# Reading the interface of a minibinder for a CS1 type fimbrial subunit

The site on this target, a CS1 type fimbrial major subunit from Stenotrophomonas, posed a mixed chemical problem. Proline, valine and other nonpolar side chains lay among exposed backbone groups and charged residues. A binder had to cover the greasy surface without leaving the neighbouring polar atoms short of partners.

Target sequence: MKAQGRKAMLALVLAAASTSAHAMHAEIKVWADVDTTLALLKPDGSPLYDQVQLSFNPGTGLLMPWSAPVRVFSNDTGKDVAVRLANAARLLPVVAAPGAKPVPLDVKLNGQLLGTTGQLYPAGDLFDGVVPGASIVMPLAIAHGSDLPSTAPDPITAAGLYEGTVSIILAQLTAAP

Starting minibinder, 69 residues: QTRKERLRKQYRIALDIFGESFTDEAQESFNEFIKILMKDAGASNYNDFKVTPENYEEEEKKLDKLLEQ

Here is the predicted structure of the unmutated complex.
């Protein structure tokens, strides 16, 4: 999200006002990305993590898995939800180096591997009516993956920072009779 | 289908993830998940669940007992 052309002039005075007076200053940016149909959120309804760090195990050469609880929130709990990744999940080396190559990631929602094609979550399995408008709690998991199905992950042999984005897309489906 | 079957399914899915590494982080994540699952089920003692590699079968029995209410 970007504000264009206006924000550069707003902050110049605040630091000067506080430097000699022992004043504390906090700025909180407040924004909302309102989707009136679907959201994937923490169980309490707060936004998901913006960043996840996967720990590296030098003994195996593999990244260690990460998981956290989530819920789907929906304006119509009678509709199935299709979940997919915008792109194949992977980390890229930030600095090109010999032997540094992309690291594929497995992303699972409620134990189902996500790919760029949709994974179906039937409404009857997803929504139990306990938390209004929300699914059952489900694990979201990210792990070191493989380029090919049913193959062992390749160890990381080139040191460095690896980064990537996991972009999860949810769509409500019209109920099929 | 049933509430009991649904909750056991969620527990098993989370337990399988915990079992992949058995790290302190995985244990913390699993226990956070179970706390929420038990709170959703209406258990007043949802904060008392503390699953380890050694006791997870006993903790699963606590889930089963709750579901029989």

Nothing was measured in a laboratory: all structures and outcomes were computed predictions.

The starting design met the target mainly through its first two helices. Helix 1 ran from the target's Asp128 past Asn110 to Pro139, while helix 2 crossed Ser67, Pro69 and Val137 to reach Arg71. Each variant was built on the running best and compared with it.

## Helix 1 and the loop around Asn110

The first change was Q10W. The binder's Gln10 had hydrogen-bonded to the target's Asn110 and the backbone of Val137, and rested against Ile136. Modelled in complex with the target, the variant seemed a far weaker binder. It had no reliable placement, so its contacts could not be read. Glutamine's slim amide can both donate and accept hydrogen bonds, and a bulky indole probably could neither fit the space nor serve the same partners.

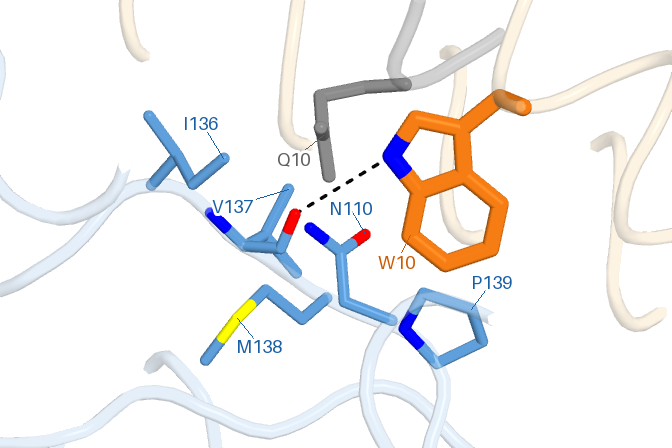
The Q10W change, with the old side chain in gray, the new one in orange and target residues including Asn110, Ile136 and Val137 in blue. Throughout, dashed lines are the polar contacts of just the one model drawn; the text goes by what most predictions agree on, which may be fewer bonds.

The next variant combined R6K, Q10G and S21Y. Besides Gln10, these replaced the binder's Arg6, which bonded to the target's Gly124 backbone and lay against Asp128 and Ile136, and Ser21, which touched Pro65. Predicted affinity fell steeply. Again the model found no dependable complex. Glycine removed the amide and tends to loosen a helix, while lysine lacks arginine's broad bonding group, but the blame could not be divided.

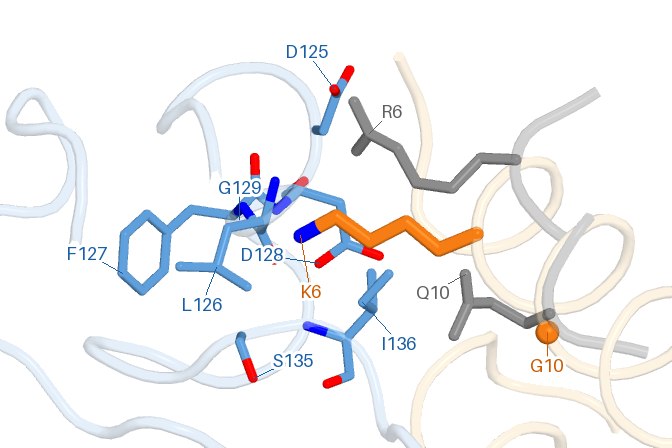
R6K and Q10G, with the variant laid onto the earlier design's pose near the target's Phe127, Asp128 and Ile136.

## Helix 2 along the Ser67 strand

S29N replaced a binder serine that hydrogen-bonded to the side chain and backbone of the target's Ser67. Under this change, predicted binding was essentially unaffected. Asn29 kept the backbone bond, gave up the side-chain bond and leaned on Ala68, while the binder's Phe18 settled against Ser67, Ala68 and Pro139. The gains and the loss may have cancelled, and the starting design remained the running best.

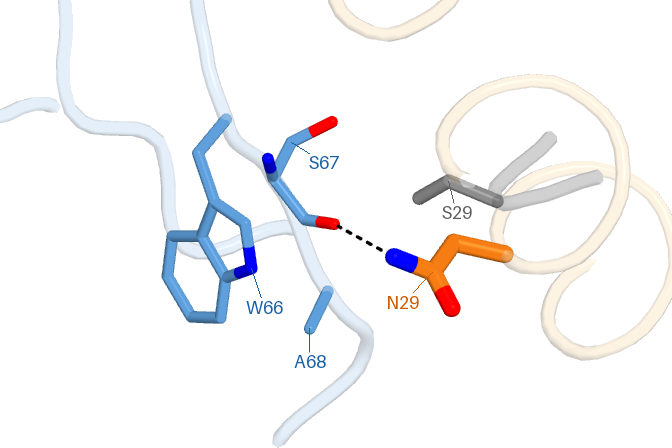
S29N beside the target's Trp66, Ser67 and Ala68.

S29N then returned alongside A26N and A43I, which replaced binder alanines with no consistent target contact. There was reason to expect stronger binding from this set, and it became the running best. Asn26 added a hydrogen bond to the Ser67 backbone, Asn29 and Phe18 behaved as before, and Arg6 left Ile136. Ile43 stayed off the target. An extra amide facing the exposed backbone was a plausible source of the gain, though A26N was never separated from A43I.

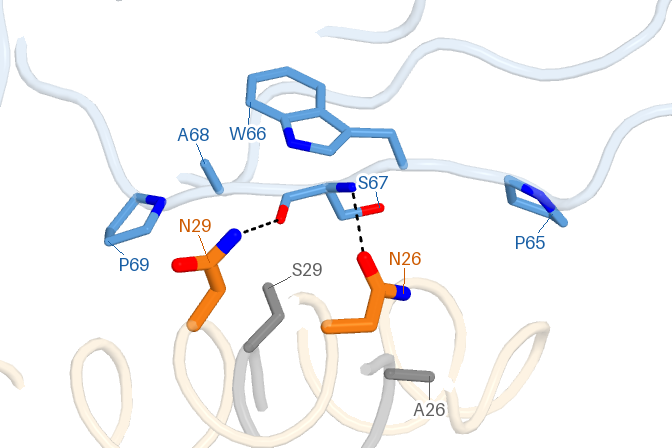
S29N and A26N along the target's Pro65, Trp66, Ser67, Ala68 and Pro69.

A14M, T23F and N29T came next. The binder's Ala14 had only grazed the target's Pro139, Thr23 had rested on Met64, and Asn29 had held Ser67 and Ala68. The modelled variant seemed a weaker binder. Met14 reached Pro139, but Phe23 found no lasting partner and Thr29 merely brushed the strand. The binder's Glu25 also lost a hydrogen bond to Trp66, Ser21 left Pro65, and Phe18 left Ala68. Since serine had bonded well at position 29, threonine's branching, or the accompanying changes, seemed likelier causes than its short reach.

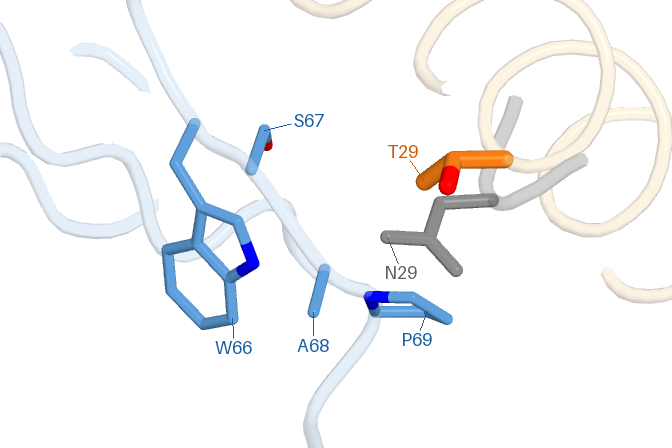
N29T next to the target's Trp66, Ser67, Ala68 and Pro69.

## The nonpolar patch around Val137 and Pro139

R3Y, I13F and I17L modified helix 1, where Arg3 had skimmed the target's Val130, Ile13 had lain on Asn110 and Pro139, and Ile17 on Pro139. Computed affinity dropped sharply. Tyr3 only brushed Asp128, Phe13 kept the old partners and added Gly111, and Leu17 still met Pro139. The binder's Phe18, however, lost Ala68 and Pro139. The altered shapes may have displaced it, though the contacts did not fully explain so large a fall.

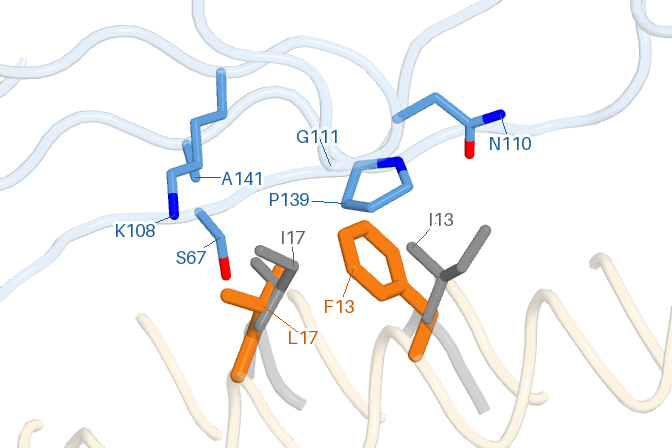
I13F and I17L near the target's Asn110, Gly111, Pro139 and Ala141.

Another variant carried A14G, N29G and I36K. Ala14 had sat lightly by the target's Pro139, Asn29 had bonded to Ser67, and Ile36 had covered Pro43, Pro69 and Val137. Under these changes, predicted binding was much worse, and no trustworthy pose emerged. Lysine would have brought a charge onto a nonpolar patch, and the glycines could have destabilised both helices. Either might have been enough.

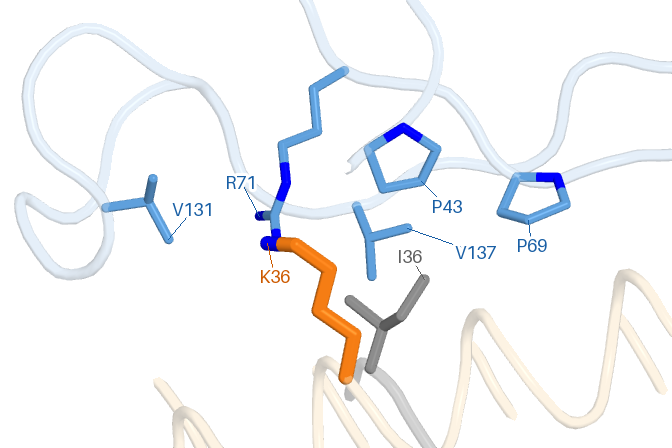
I36K, with the variant laid onto the earlier design's pose near the target's Pro43, Pro69 and Val137.

Q10L, F33L and L37V replaced the binder's hydrogen-bonding Gln10, the Phe33 that spanned the target's Pro69, Val137, Met138 and Pro139, and the Leu37 that lay on Val137. There was reason to expect far weaker binding. Leu33 retained the ring's partners, but Leu10 and Val37 made only glancing contact. Ile13 gained Gly111, while Ile17 and Phe18 came off Pro139 and Phe18 also left Ala68. Lost hydrogen bonds and a more thinly filled patch probably acted together.

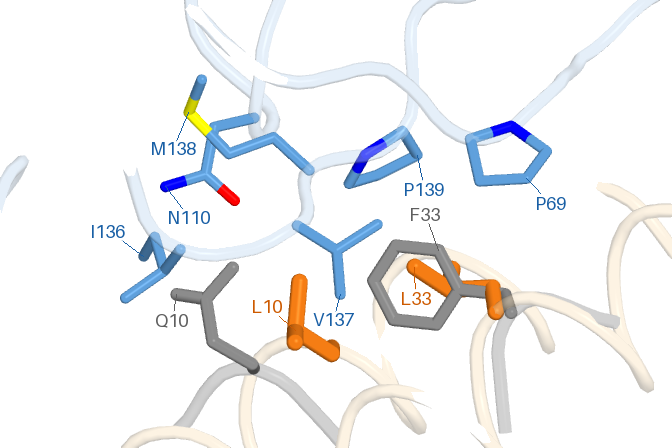
F33L and Q10L beside the target's Pro69, Asn110, Val137 and Pro139.

R3I, Q10P and F33V altered the lightly engaged Arg3, the amide facing the target's Asn110 and the ring over Pro69 and Pro139. Once modelled, this variant seemed a much weaker binder. It could not be placed with confidence. Proline disrupts a helix and offers no side-chain hydrogen bond, and valine would probably leave much of the ring's space empty.

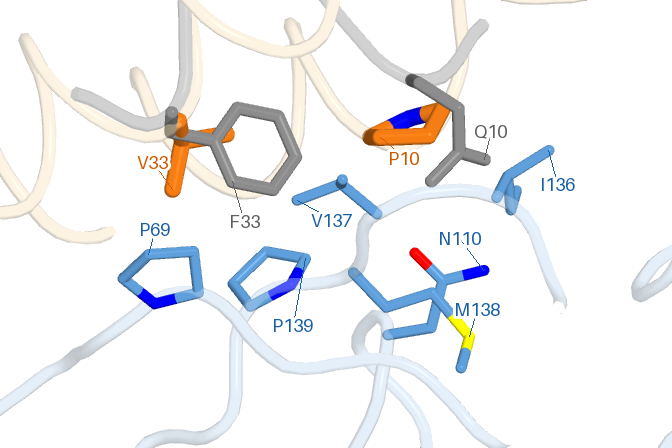
Q10P and F33V near the target's Pro69, Asn110, Val137 and Pro139.

## Polar contacts at Asn110, Trp66 and Arg71

Q10L was next joined by E25I and D40G. Gln10 had bridged the target's Asn110 and Val137, Glu25 had bonded to and lain against Trp66, and Asp40 had paired with Arg71 while touching Val130. Predicted affinity fell a long way, and the model settled on no credible complex. None of the replacement side chains could hydrogen-bond, so polar anchors were probably lost across the whole interface at once.

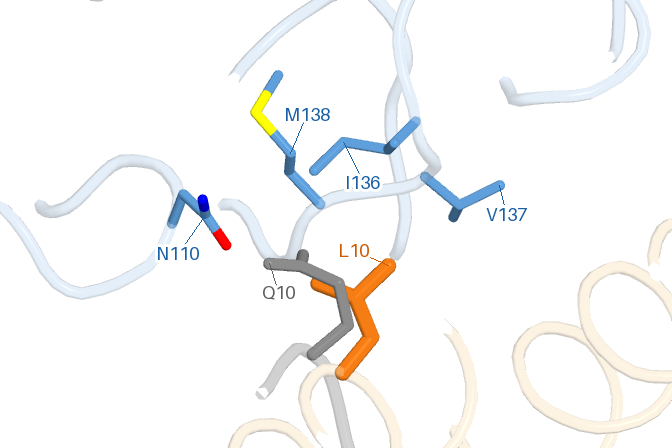
Q10L beside the target's Asn110, Ile136, Val137 and Met138.

Q10H, N26S and L37V changed the binder residues that had held the target's Asn110 and Val137 backbone, the Ser67 backbone, and the Val137 side chain, respectively. Under this set, computed binding was far worse. His10 touched Ile136 but formed no hydrogen bond, Ser26 just brushed Pro65 and Trp66, and Val37 scarcely reached Val137. Arg6 also lost its bond to Gly124. Polarity alone appeared insufficient at position 10, where histidine's ring presumably lacked glutamine's reach and geometry.

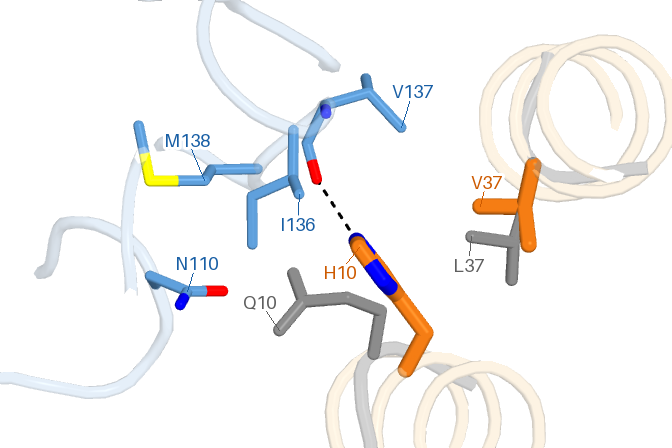
Q10H and L37V near the target's Asn110, Ile136 and Val137.

R3V, Q10L and F18L removed Arg3's faint touch on the target's Val130, the Gln10 amide, and the Phe18 ring from Ser67, Ala68 and Pro139. Much weaker binding was to be expected. Leu10 lay on Ile136 without hydrogen bonds, and neither Val3 nor Leu18 held the target. New contacts from Arg6 to Ile136 and Ile17 to Ala141 apparently did not compensate. The result fitted a need for the amide, although the smaller residue at position 18 may have contributed.

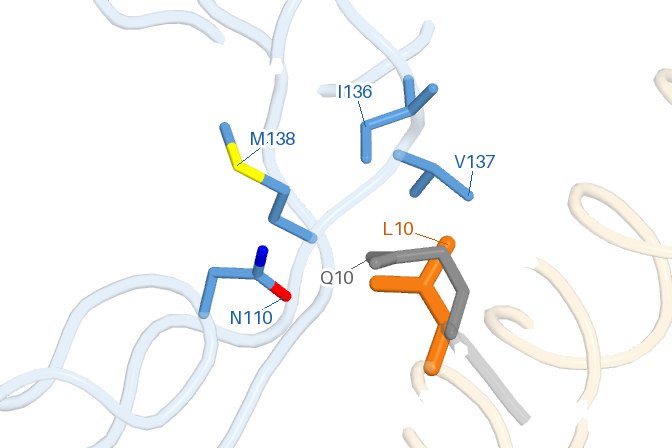
Q10L with the target's Asn110, Ile136 and Val137.

## The binder's body and the interface rim

M38L, P53S and K65E fell in the binder's helix 2, a later loop and helix 3, at positions that did not consistently touch the target. The modelled variant seemed a stronger binder, and all three changes passed into the running best. The new residues stayed off the target too, so contacts did not explain the gain. An effect on the binder's own fold or overall charge was possible.

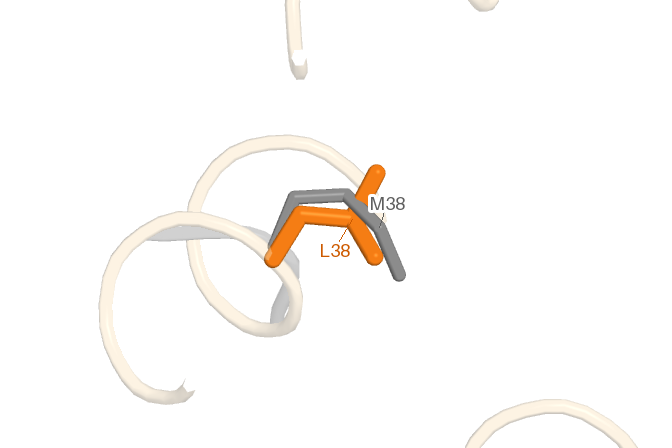
M38L, with no target residue close enough to be drawn.

G19K replaced a glycine at the end of the binder's helix 1 that had no regular contact with the target. Predicted affinity rose, and the change was kept. Lys19 did not engage the target itself, but Ser21 gained a hydrogen bond to the Pro65 backbone and Ile17 traded Gly111 for Ala141. Phe18 left Ser67 and Ala68. Lysine favors a helix more than glycine does, so it may have firmed up this end and repositioned its neighbours.

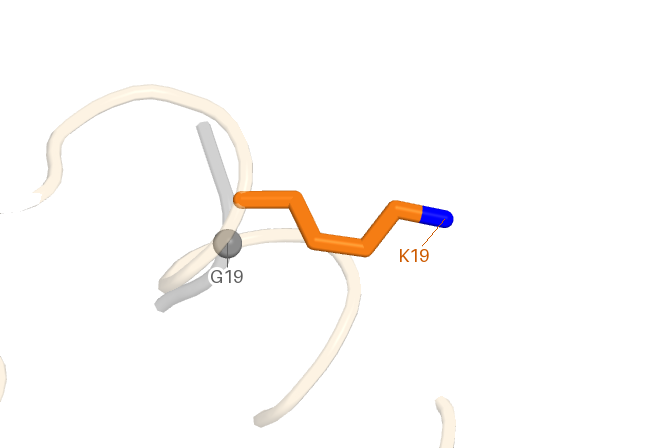
G19K, with no target residue near enough to appear.

E20H, F33L and D40Y replaced the binder's Glu20, which grazed the target's Pro65, Phe33 on the central patch, and Asp40, the partner of Arg71. Under these changes, predicted binding was much worse. His20 still only grazed Pro65, and Leu33 kept Pro69, Val137 and Pro139 but lost Met138. Tyr40 bonded to Asp128 and lay on it and Val130, giving up the salt bridge. The missing charge pair and the smaller side chain at position 33 were both plausible causes.

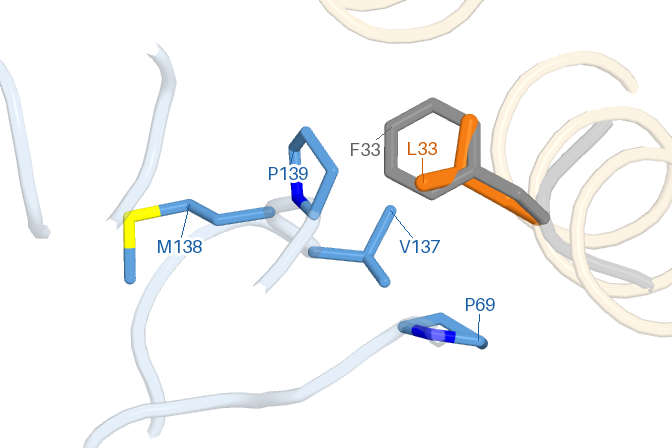
F33L against the target's Pro69, Val137, Met138 and Pro139.

## What the target asked of a binder

The best design overall carried G19K, A26N, S29N, M38L, A43I, P53S and K65E. It was predicted to bind far better than the start, with a confidently modelled interface.

Final sequence: QTRKERLRKQYRIALDIFKESFTDENQENFNEFIKILLKDAGISNYNDFKVTSENYEEEEKKLDELLEQ

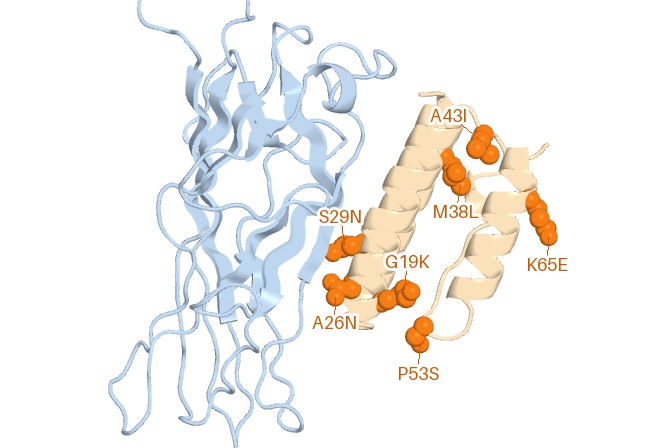
The whole final complex, with the target in pale blue, the binder in pale orange and side chains that differ from the start as orange spheres.

The predictions favored glutamine at binder position 10, bonded to the target's Asn110 and Val137 backbone. Every variant that replaced it fared far worse, though only Q10W was tested alone. They also favored a well-filled nonpolar centre, with Phe33, Ile36 and Leu37 around the target's Val137 and Ile13 and Ile17 on Pro139.

At the edges, the preferred designs kept Arg6 by the target's Gly124 and Asp128, Glu25 at Trp66 and Asp40 opposite Arg71. Asn26 and Asn29 faced the Ser67 backbone, although serine served about equally at position 29. Support for most of these positions came from combined changes and was therefore less certain.

The predictions argued against shrinking or charging the nonpolar centre, removing polar anchors, or putting glycine or proline into the contact helices. They favored leaving those contacts intact while adding a partner for exposed target backbone and adjusting positions off the interface, as with lysine in place of the binder's Gly19.